Our target was an SGNH domain-containing protein from Citrobacter sp. CFNIH10, with this sequence: MNFINEIIKSESSIRTVIIGGVNNNPDNKYIDNFLKRIELISSTGKKIIIFYPHVKMNKNIKACFTRPLKPATQDCSTNEREVTEIRSNFTRLERAIRDRHPDVMFFDPNTVFCSKSGCSSVIDGLPVFRDDYKHFSEYASEKVGDKFFDWMEKENVSL

We started from a minibinder of 67 residues: RNRDNSYSVYRVDDNDDIVAVHYDDEEEGFAIYLVGPADDLSELEDRLSEYVDYDDGDGLFPFFRRR

In silico complex, binder last:
């Protein structure tokens, strides 16, 4: 049933568990299940790093950038107010984790395409997301990696 | 929509670590990377392969390099 939980408990070679793809608007059942998994991992003494869920944008990504024979037809940026509202949906789970497990670390991959003034679905003329905002593009993923390694150095985190 | 659970192996630059991806089967799950020294993780791959197939597709964030 929970084979991954048993592997985490039994494998001393695993030193760090990184968790991503977290629901950006979690309900109570999701939160309860997530907290149980965090408790299990925390009890093993392994490091836990949680990636914040990426900001979900409600715009057609194909219209956001020029394609062969199809110029961009819409501005796909999101302003500061919209970003704050979207992030507030995750706050309940984040606070629950931080209150119970202060050693858990959080990394924000949204800094690749978000700033204080808002978020853009285009960086350096390239899309940040592929498909319907479910996955970072290959280019954006490389930028997320750069930010993650910089964050680890600044926070004195080792894997 | 329905994805098979799978694992992938990524190299973390200078440390040569192994990373595996797992999706929770509750449909509201998350992805997990299990990280440690590559020399110590060969047994982990053996055990993972009993439950999930290796997949060289994209992980959650493919910013670690493939091995």
């Amino acid at each position: 049933m929970n084979f991954i939980n048993e592997i985490i408990k039994s494998e001393s070679s695993i030193r760090t568990v990184i968790i991503g793809g977290v629901n950006n608007n979690p309900d109570n059942k999701y939160i309860d299940n997530f907290l149980k998994r965090i408790e299990l991992i925390s009890s093993t003494g392994k490091k836990i790093i949680i990636f914040y869920p990426h900001v979900k944008m409600n715009k057609n990504i194909k219209a956001c950038f020029t394609r062969p024979l199809k110029p961009a037809t819409q501005d796909c940026s999101t302003n500061e107010r919209e970003v704050t509202e979207i992030r507030s949906n995750f706050t309940r789970l984040e606070r629950a984790i931080r209150d119970r497990h202060p050693d858990v670390m959080f990394f924000d991959p949204n800094t690749v395409f978000c700033s204080k003034s808002g978020c853009s679905s285009v960086i350096d003329g390239l899309p940040v997301f592929r498909d319907d905002y479910k996955h970072f593009s290959e280019y954006a993923s490389e930028k997320v990696g750069d930010k993650f390694f910089d964050w680890m150095e600044k926070e004195n985190v080792s894997l | 929509r329905n994805r098979d659970n799978s694992y992938s192996v990524y190299r973390v630059d200078d440390n040569d670590d192994i990373v595996a991806v797992h999706y929770d089967d509750e449909e509201e799950g998350f992805a997990i990377y299990l990280v440690g020294p590559a020399d110590d993780l060969s047994e982990l791959e053996d055990r993972l392969s009993e439950y999930v197939d290796y997949d060289d597709g994209d992980g959650l964030f493919p910013f670690f390099r493939r091995r």

Let's begin with the site. The binder's third strand lay alongside a target strand, with binder A31, Y33 and V35 making backbone hydrogen bonds along the stretch from target R15 to G20. On one flank, the binder's helix met target F3, I7, S10 and E11. On the other, a loop carrying binder F61, F63 and F64 reached a hydrophobic patch around target I18, F51, F136 and F148. Every structure and every change in binding here was computed, and none was measured.

## Trial 1: G36D and L60H

The replacements G36D and L60H together made a far poorer predicted binder. Binder G36, in the third strand, had only grazed target S13 and R15, and L60, in a loop, had no steady partner. The variant could not be placed reliably on the target. A charge beside the paired strands may have been costly, but neither replacement was tested alone. We kept the starting design.

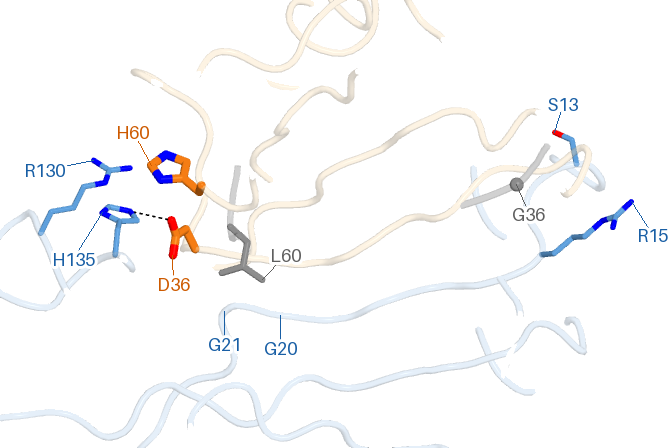
Here are G36D and L60H, old side chains in gray and new in orange, with target S13, R15, G20, G21, R130 and H135 in blue. The close-ups each come from a single predicted structure, whose polar contacts are dashed; some don't hold up in repeat predictions, and the text doesn't count them.

## Trial 2: F30G and Y33E

With F30G and Y33E, both in the third strand, predicted binding was weaker than for the starting design. Binder F30 had nestled among target I19, V22, F34 and R37, whereas glycine merely brushed target G20 and G21. Binder E33 kept the tyrosine's backbone hydrogen bond and packing with target I18. Losing the ring at position 30 seemed the likelier cause, though the two changes came together and binder R47 also lost its hydrogen bond to target S10. Both were dropped.

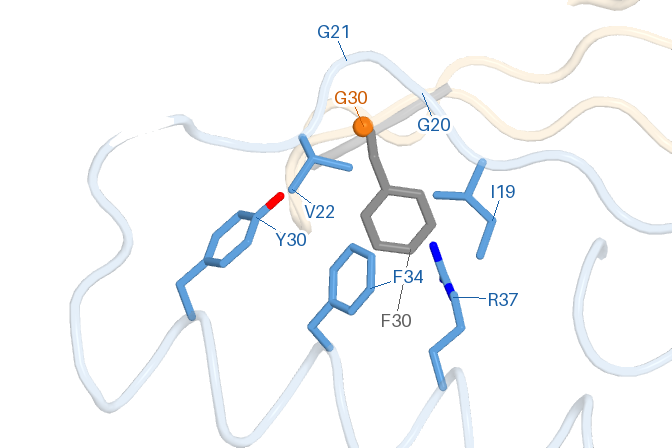
This is F30G, with target I19, G20, G21, V22, Y30, F34 and R37.

## Trial 3: H22E and L34S

Next came H22E and L34S, which scored far below the starting design and were discarded. Binder H22, in the second strand, had no lasting contact with the target, but L34, in the third, had rested against target I8, I14 and V17. No dependable bound arrangement emerged for the variant. A small polar serine would cover those hydrocarbon side chains poorly, a plausible reason that leaves the part played by H22E open.

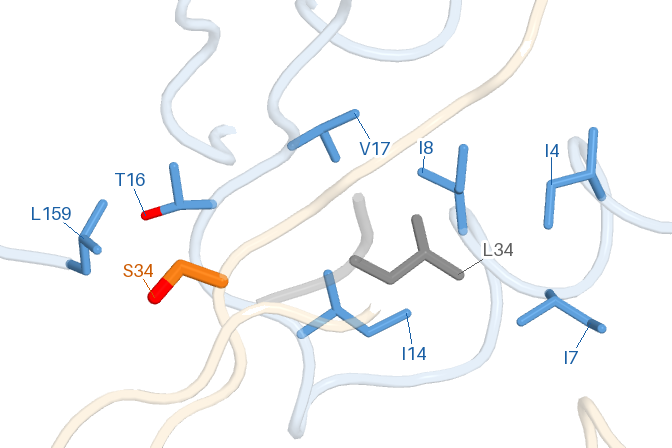
L34S appears with the variant laid onto the earlier design's pose, among target residues including I8, I14 and V17.

## Trial 4: A31Y and L60H

The variant with A31Y and L60H was expected to be a much weaker binder. Binder A31 had made a backbone hydrogen bond with target G20, while L60 had lacked a stable contact, and afterwards the binder's placement was uncertain. A tyrosine ring may have been too bulky where the backbones met, although L60H could also have contributed. The starting design stood.

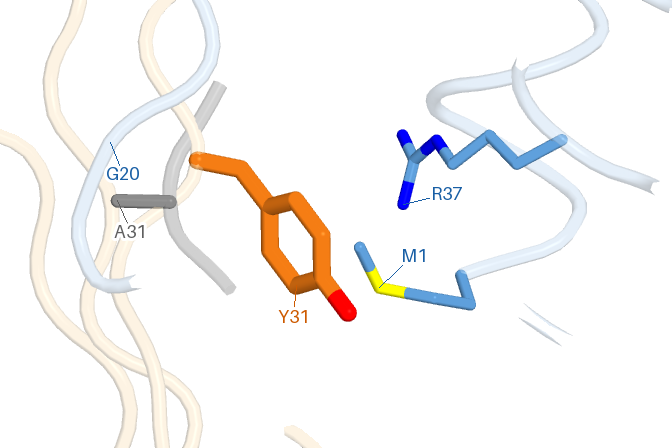
Here is A31Y, with target M1, G20 and R37.

## Trial 5: R47L

R47L, alone in the helix, gave a poorer predicted binder and was not kept. Binder R47 had hydrogen-bonded to target S10 and formed a salt bridge with target E11. Leucine can do neither, and it found no steady partner. Binder Y7 and L48 gained packing around target F3, while binder F30 lost target V22 and binder Y33 lost its packing on target I18. The new contacts apparently did not make up for the losses.

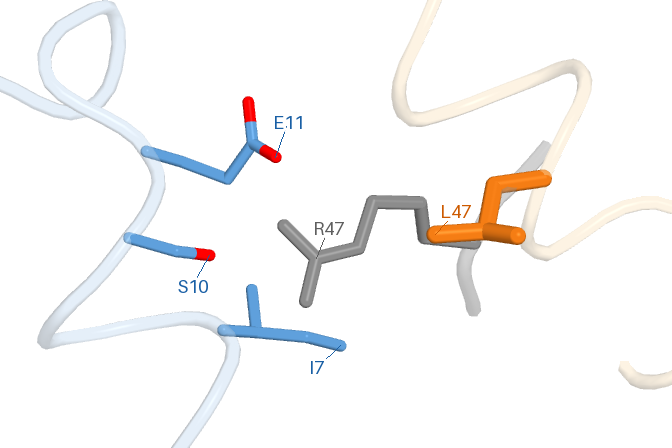
R47L is drawn with target I7, S10 and E11.

## Trial 6: F61V

After the loop replacement F61V, predicted binding was weaker. Binder F61 had lain against the aromatic rings of target F51 and F136, whereas the shorter valine only skimmed target S141. The binder also shifted, losing the contacts of its F30 with target V22 and its R47 with target S10. This suggested that the large ring helped seat the whole binder, and we kept the phenylalanine.

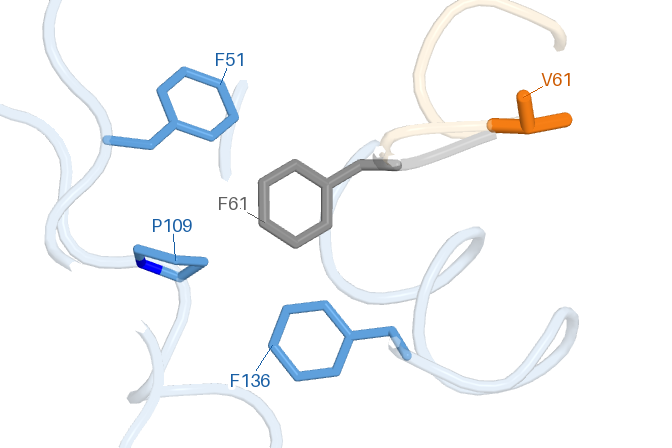
Here we see F61V, with target F51, P109 and F136.

## Trial 7: A31L

A31L by itself scored far below the starting design. Alanine had joined the binder's backbone to that of target G20, and with leucine there was no trustworthy placement. This time position 31 was isolated. Leucine offers the same backbone groups and is also nonpolar, so size was the natural inference, in keeping with the earlier tyrosine. Alanine stayed.

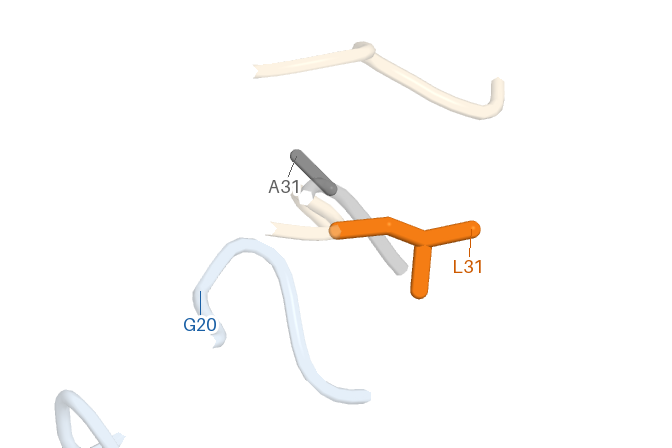
A31L is shown with target G20, the variant laid onto the earlier design's pose.

## Trial 8: E28A and L48M

E28A with L48M left predicted binding about the same. At binder loop position 28, glutamate and alanine alike made only glancing contact with target Y30. In the helix, binder L48 had leaned on target I7, and methionine leaned on target F3 instead, while binder F30 lost target V22. One hydrophobic contact seemed able to substitute for another, but the starting design remained the best design so far.

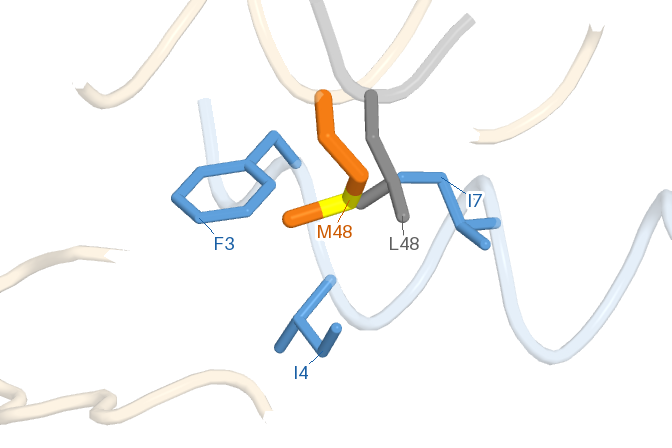
This is L48M, with target F3, I4 and I7.

## Trial 9: R47K and F64I

The pair R47K and F64I scored about level with the starting design. Binder K47 kept the salt bridge to target E11 without the hydrogen bond to target S10, hinting that the positive charge mattered more. Binder loop position 64 traded target I18 for F136, and some packing was lost at binder F30, P62 and F63. Neither replacement was carried forward.

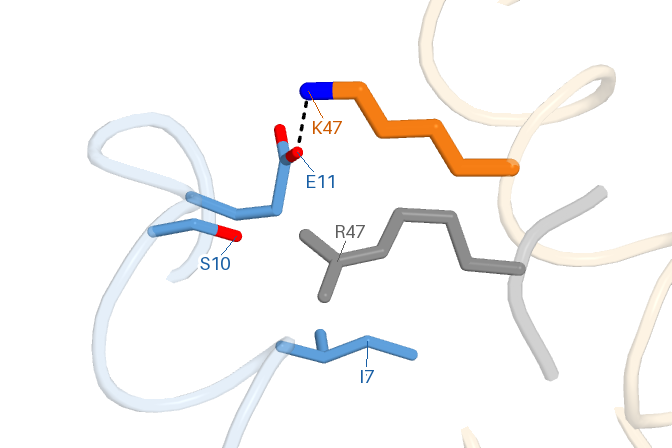
Here is R47K, with target I7, S10 and E11.

## Trial 10: A31R and V35N

Combining A31R and V35N in the third strand produced a much poorer predicted binder, which we set aside. Binder A31 had paired with target G20. Binder V35 had made backbone hydrogen bonds with target R15 and T16 and had packed against target T16, I18 and L159. The variant's position on the target was unresolved. Bulk at position 31 or a polar amide in the largely nonpolar surroundings of position 35 could each explain that.

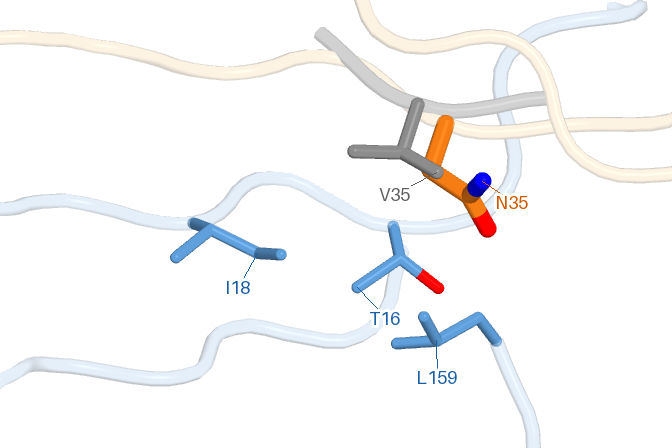
V35N is drawn with target T16, I18 and L159.

## Trial 11: L48R and Y51M

With L48R and Y51M in the helix, predicted binding was far weaker. Binder L48 and Y51 had covered target I7 and F3, respectively, and the variant gave no reliable complex. Methionine had been tolerated at position 48, so a charge against this oily surface was a reasonable suspect, but so was losing the ring at position 51. Neither change was retained.

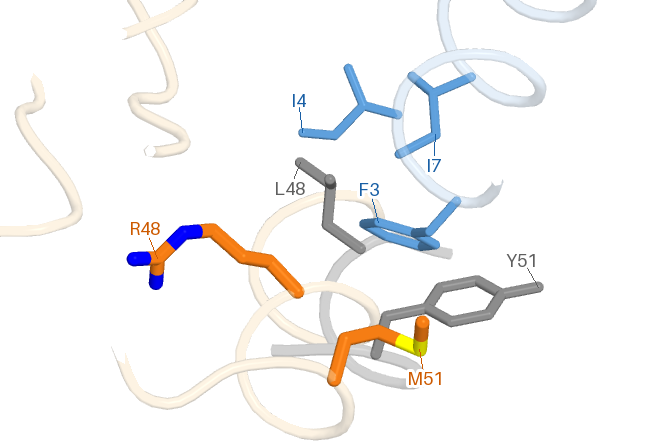
Here are L48R and Y51M, with target F3, I4 and I7.

## Trial 12: L34T and Y51R

L34T together with Y51R scored far below the starting design, which again stayed in place. Binder L34 had fitted against target I8, I14 and V17, and binder Y51 against target F3. The new contacts could not be assigned with confidence. Both replacements put more polar groups at hydrophobic contacts, echoing the serine at position 34, although their shares could not be separated.

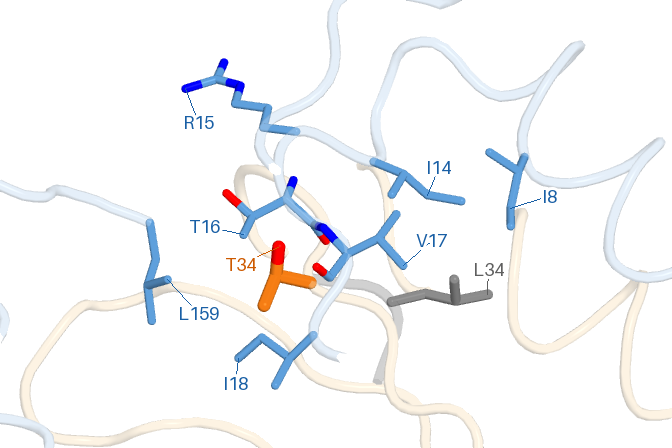
L34T appears with the variant laid onto the earlier design's pose, among target residues including I8, I14 and V17.

## Trial 13: D4S

The single replacement D4S gave a better predicted binder. Neither aspartate nor serine at this binder loop position held a steady contact with the target. Elsewhere, binder I32 gained packing against target V17 and I19, while binder F30 lost it with target V22 and F34. The contacts did not clearly explain the gain. The D4S variant became the best design so far.

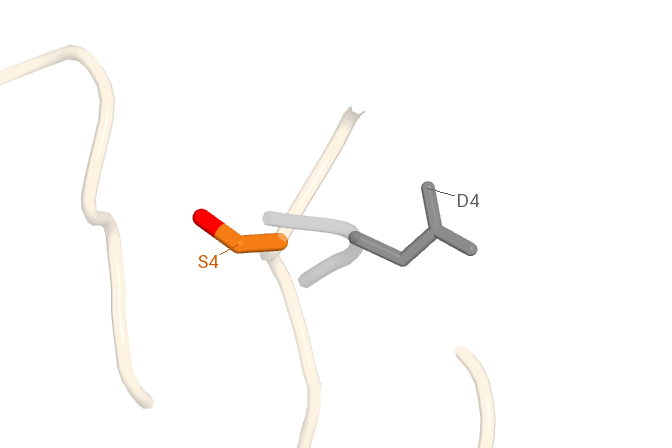
This is D4S, with no target residue close enough to be drawn.

## Trial 14: R47E

Adding R47E to the D4S design made predicted binding far weaker. Binder R47 had touched target I7, hydrogen-bonded to target S10 and formed a salt bridge with target E11, and glutamate maintained none of these. Packing also rearranged, with binder I32 leaving target V17 and I19 for R37. Repulsion from target E11 would fit the series: lysine was tolerated, neutral leucine cost something, and a negative charge cost a great deal. Arginine stayed.

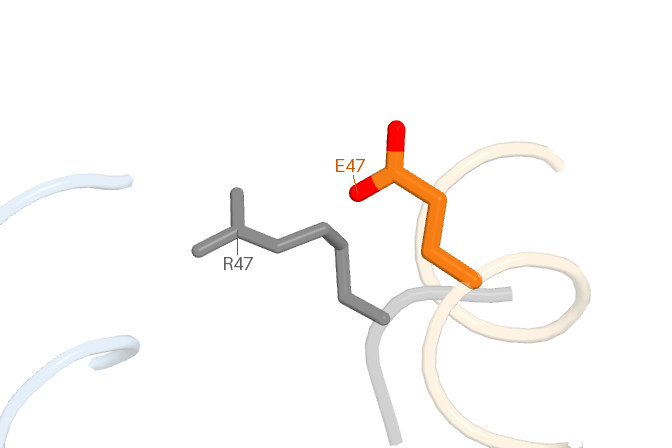
R47E is shown with the old binder laid onto the new pose, and no target residue near enough to draw.

## Trial 15: F30L and Y33L

With F30L and Y33L, the design was expected to be a weaker binder than the best design so far. In that design binder F30 rested on target R37, whereas leucine reached target I19, V22 and F34. Binder L33 preserved the backbone bond and packing with target I18. However, binder G29 lost its backbone hydrogen bond to target Y30, and binder I32 lost target V17 and I19. One or both rings may have helped position the strand, and we kept them.

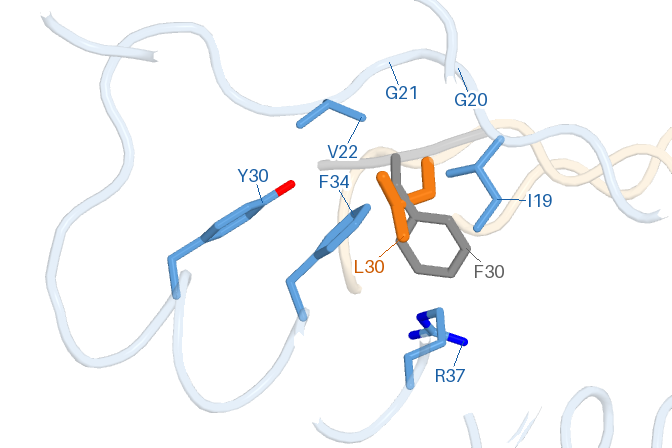
Here is F30L, with target residues including I19, V22, Y30, F34 and R37.

## Trial 16: D25M and G36V

D25M and G36V together scored above the best design so far. Binder D25, in the second strand, had lacked a steady partner, and methionine reached target I4. Where binder G36 had only brushed the target, valine settled against target S13 and I14. Binder E28 gained a salt bridge with target R37, and binder F30 regained target V22 and F34, although binder I32, P37 and L44 lost some packing. Added hydrophobic coverage plausibly helped, but neither replacement could be credited alone. Both were carried forward.

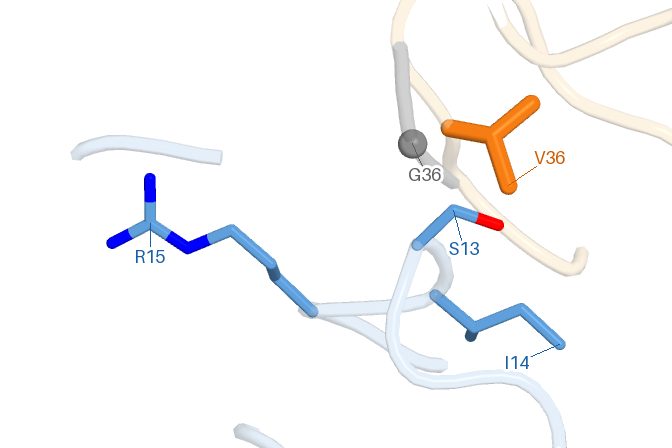
G36V is drawn with target S13, I14 and R15.

## The resulting design and the target's preferences

The best design overall carried D4S, D25M and G36V. It was a far better predicted binder than the start, with a confidently modelled interface and this sequence: RNRSNSYSVYRVDDNDDIVAVHYDMEEEGFAIYLVVPADDLSELEDRLSEYVDYDDGDGLFPFFRRR

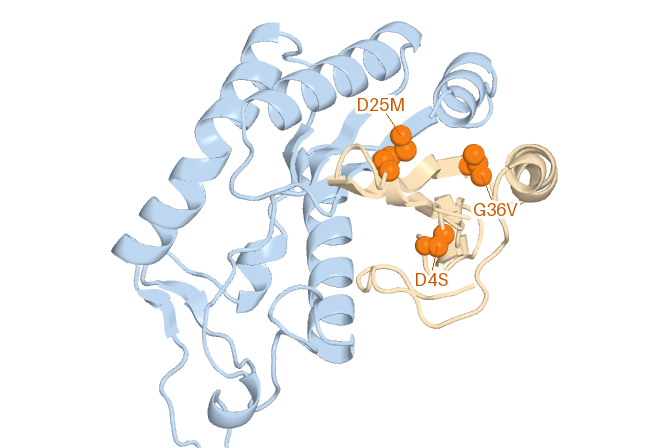
Here is the whole final complex, with the target pale blue, the binder pale orange and the side chains that differ from the start as orange spheres.

So what did this target want? The predictions favored a binder strand paired with target R15 to G20 through binder positions 31, 33 and 35, with a small alanine at 31. They favored a large aromatic side chain at binder position 61, although its starting contacts were absent from the final interface, and a positive charge at binder position 47 facing target E11. Serine was preferred to aspartate at binder position 4, for unclear reasons.

Less certainly, because these changes came in pairs, the predictions favored rings at binder positions 30, 33 and 51, and hydrophobic side chains at 25, 34, 35, 36 and 48. The clearest things to avoid were bulk at binder position 31, a shorter side chain at 61, and loss or reversal of the charge at 47. The paired trials also argued against polar or charged groups where the binder covered the target's hydrophobic surface.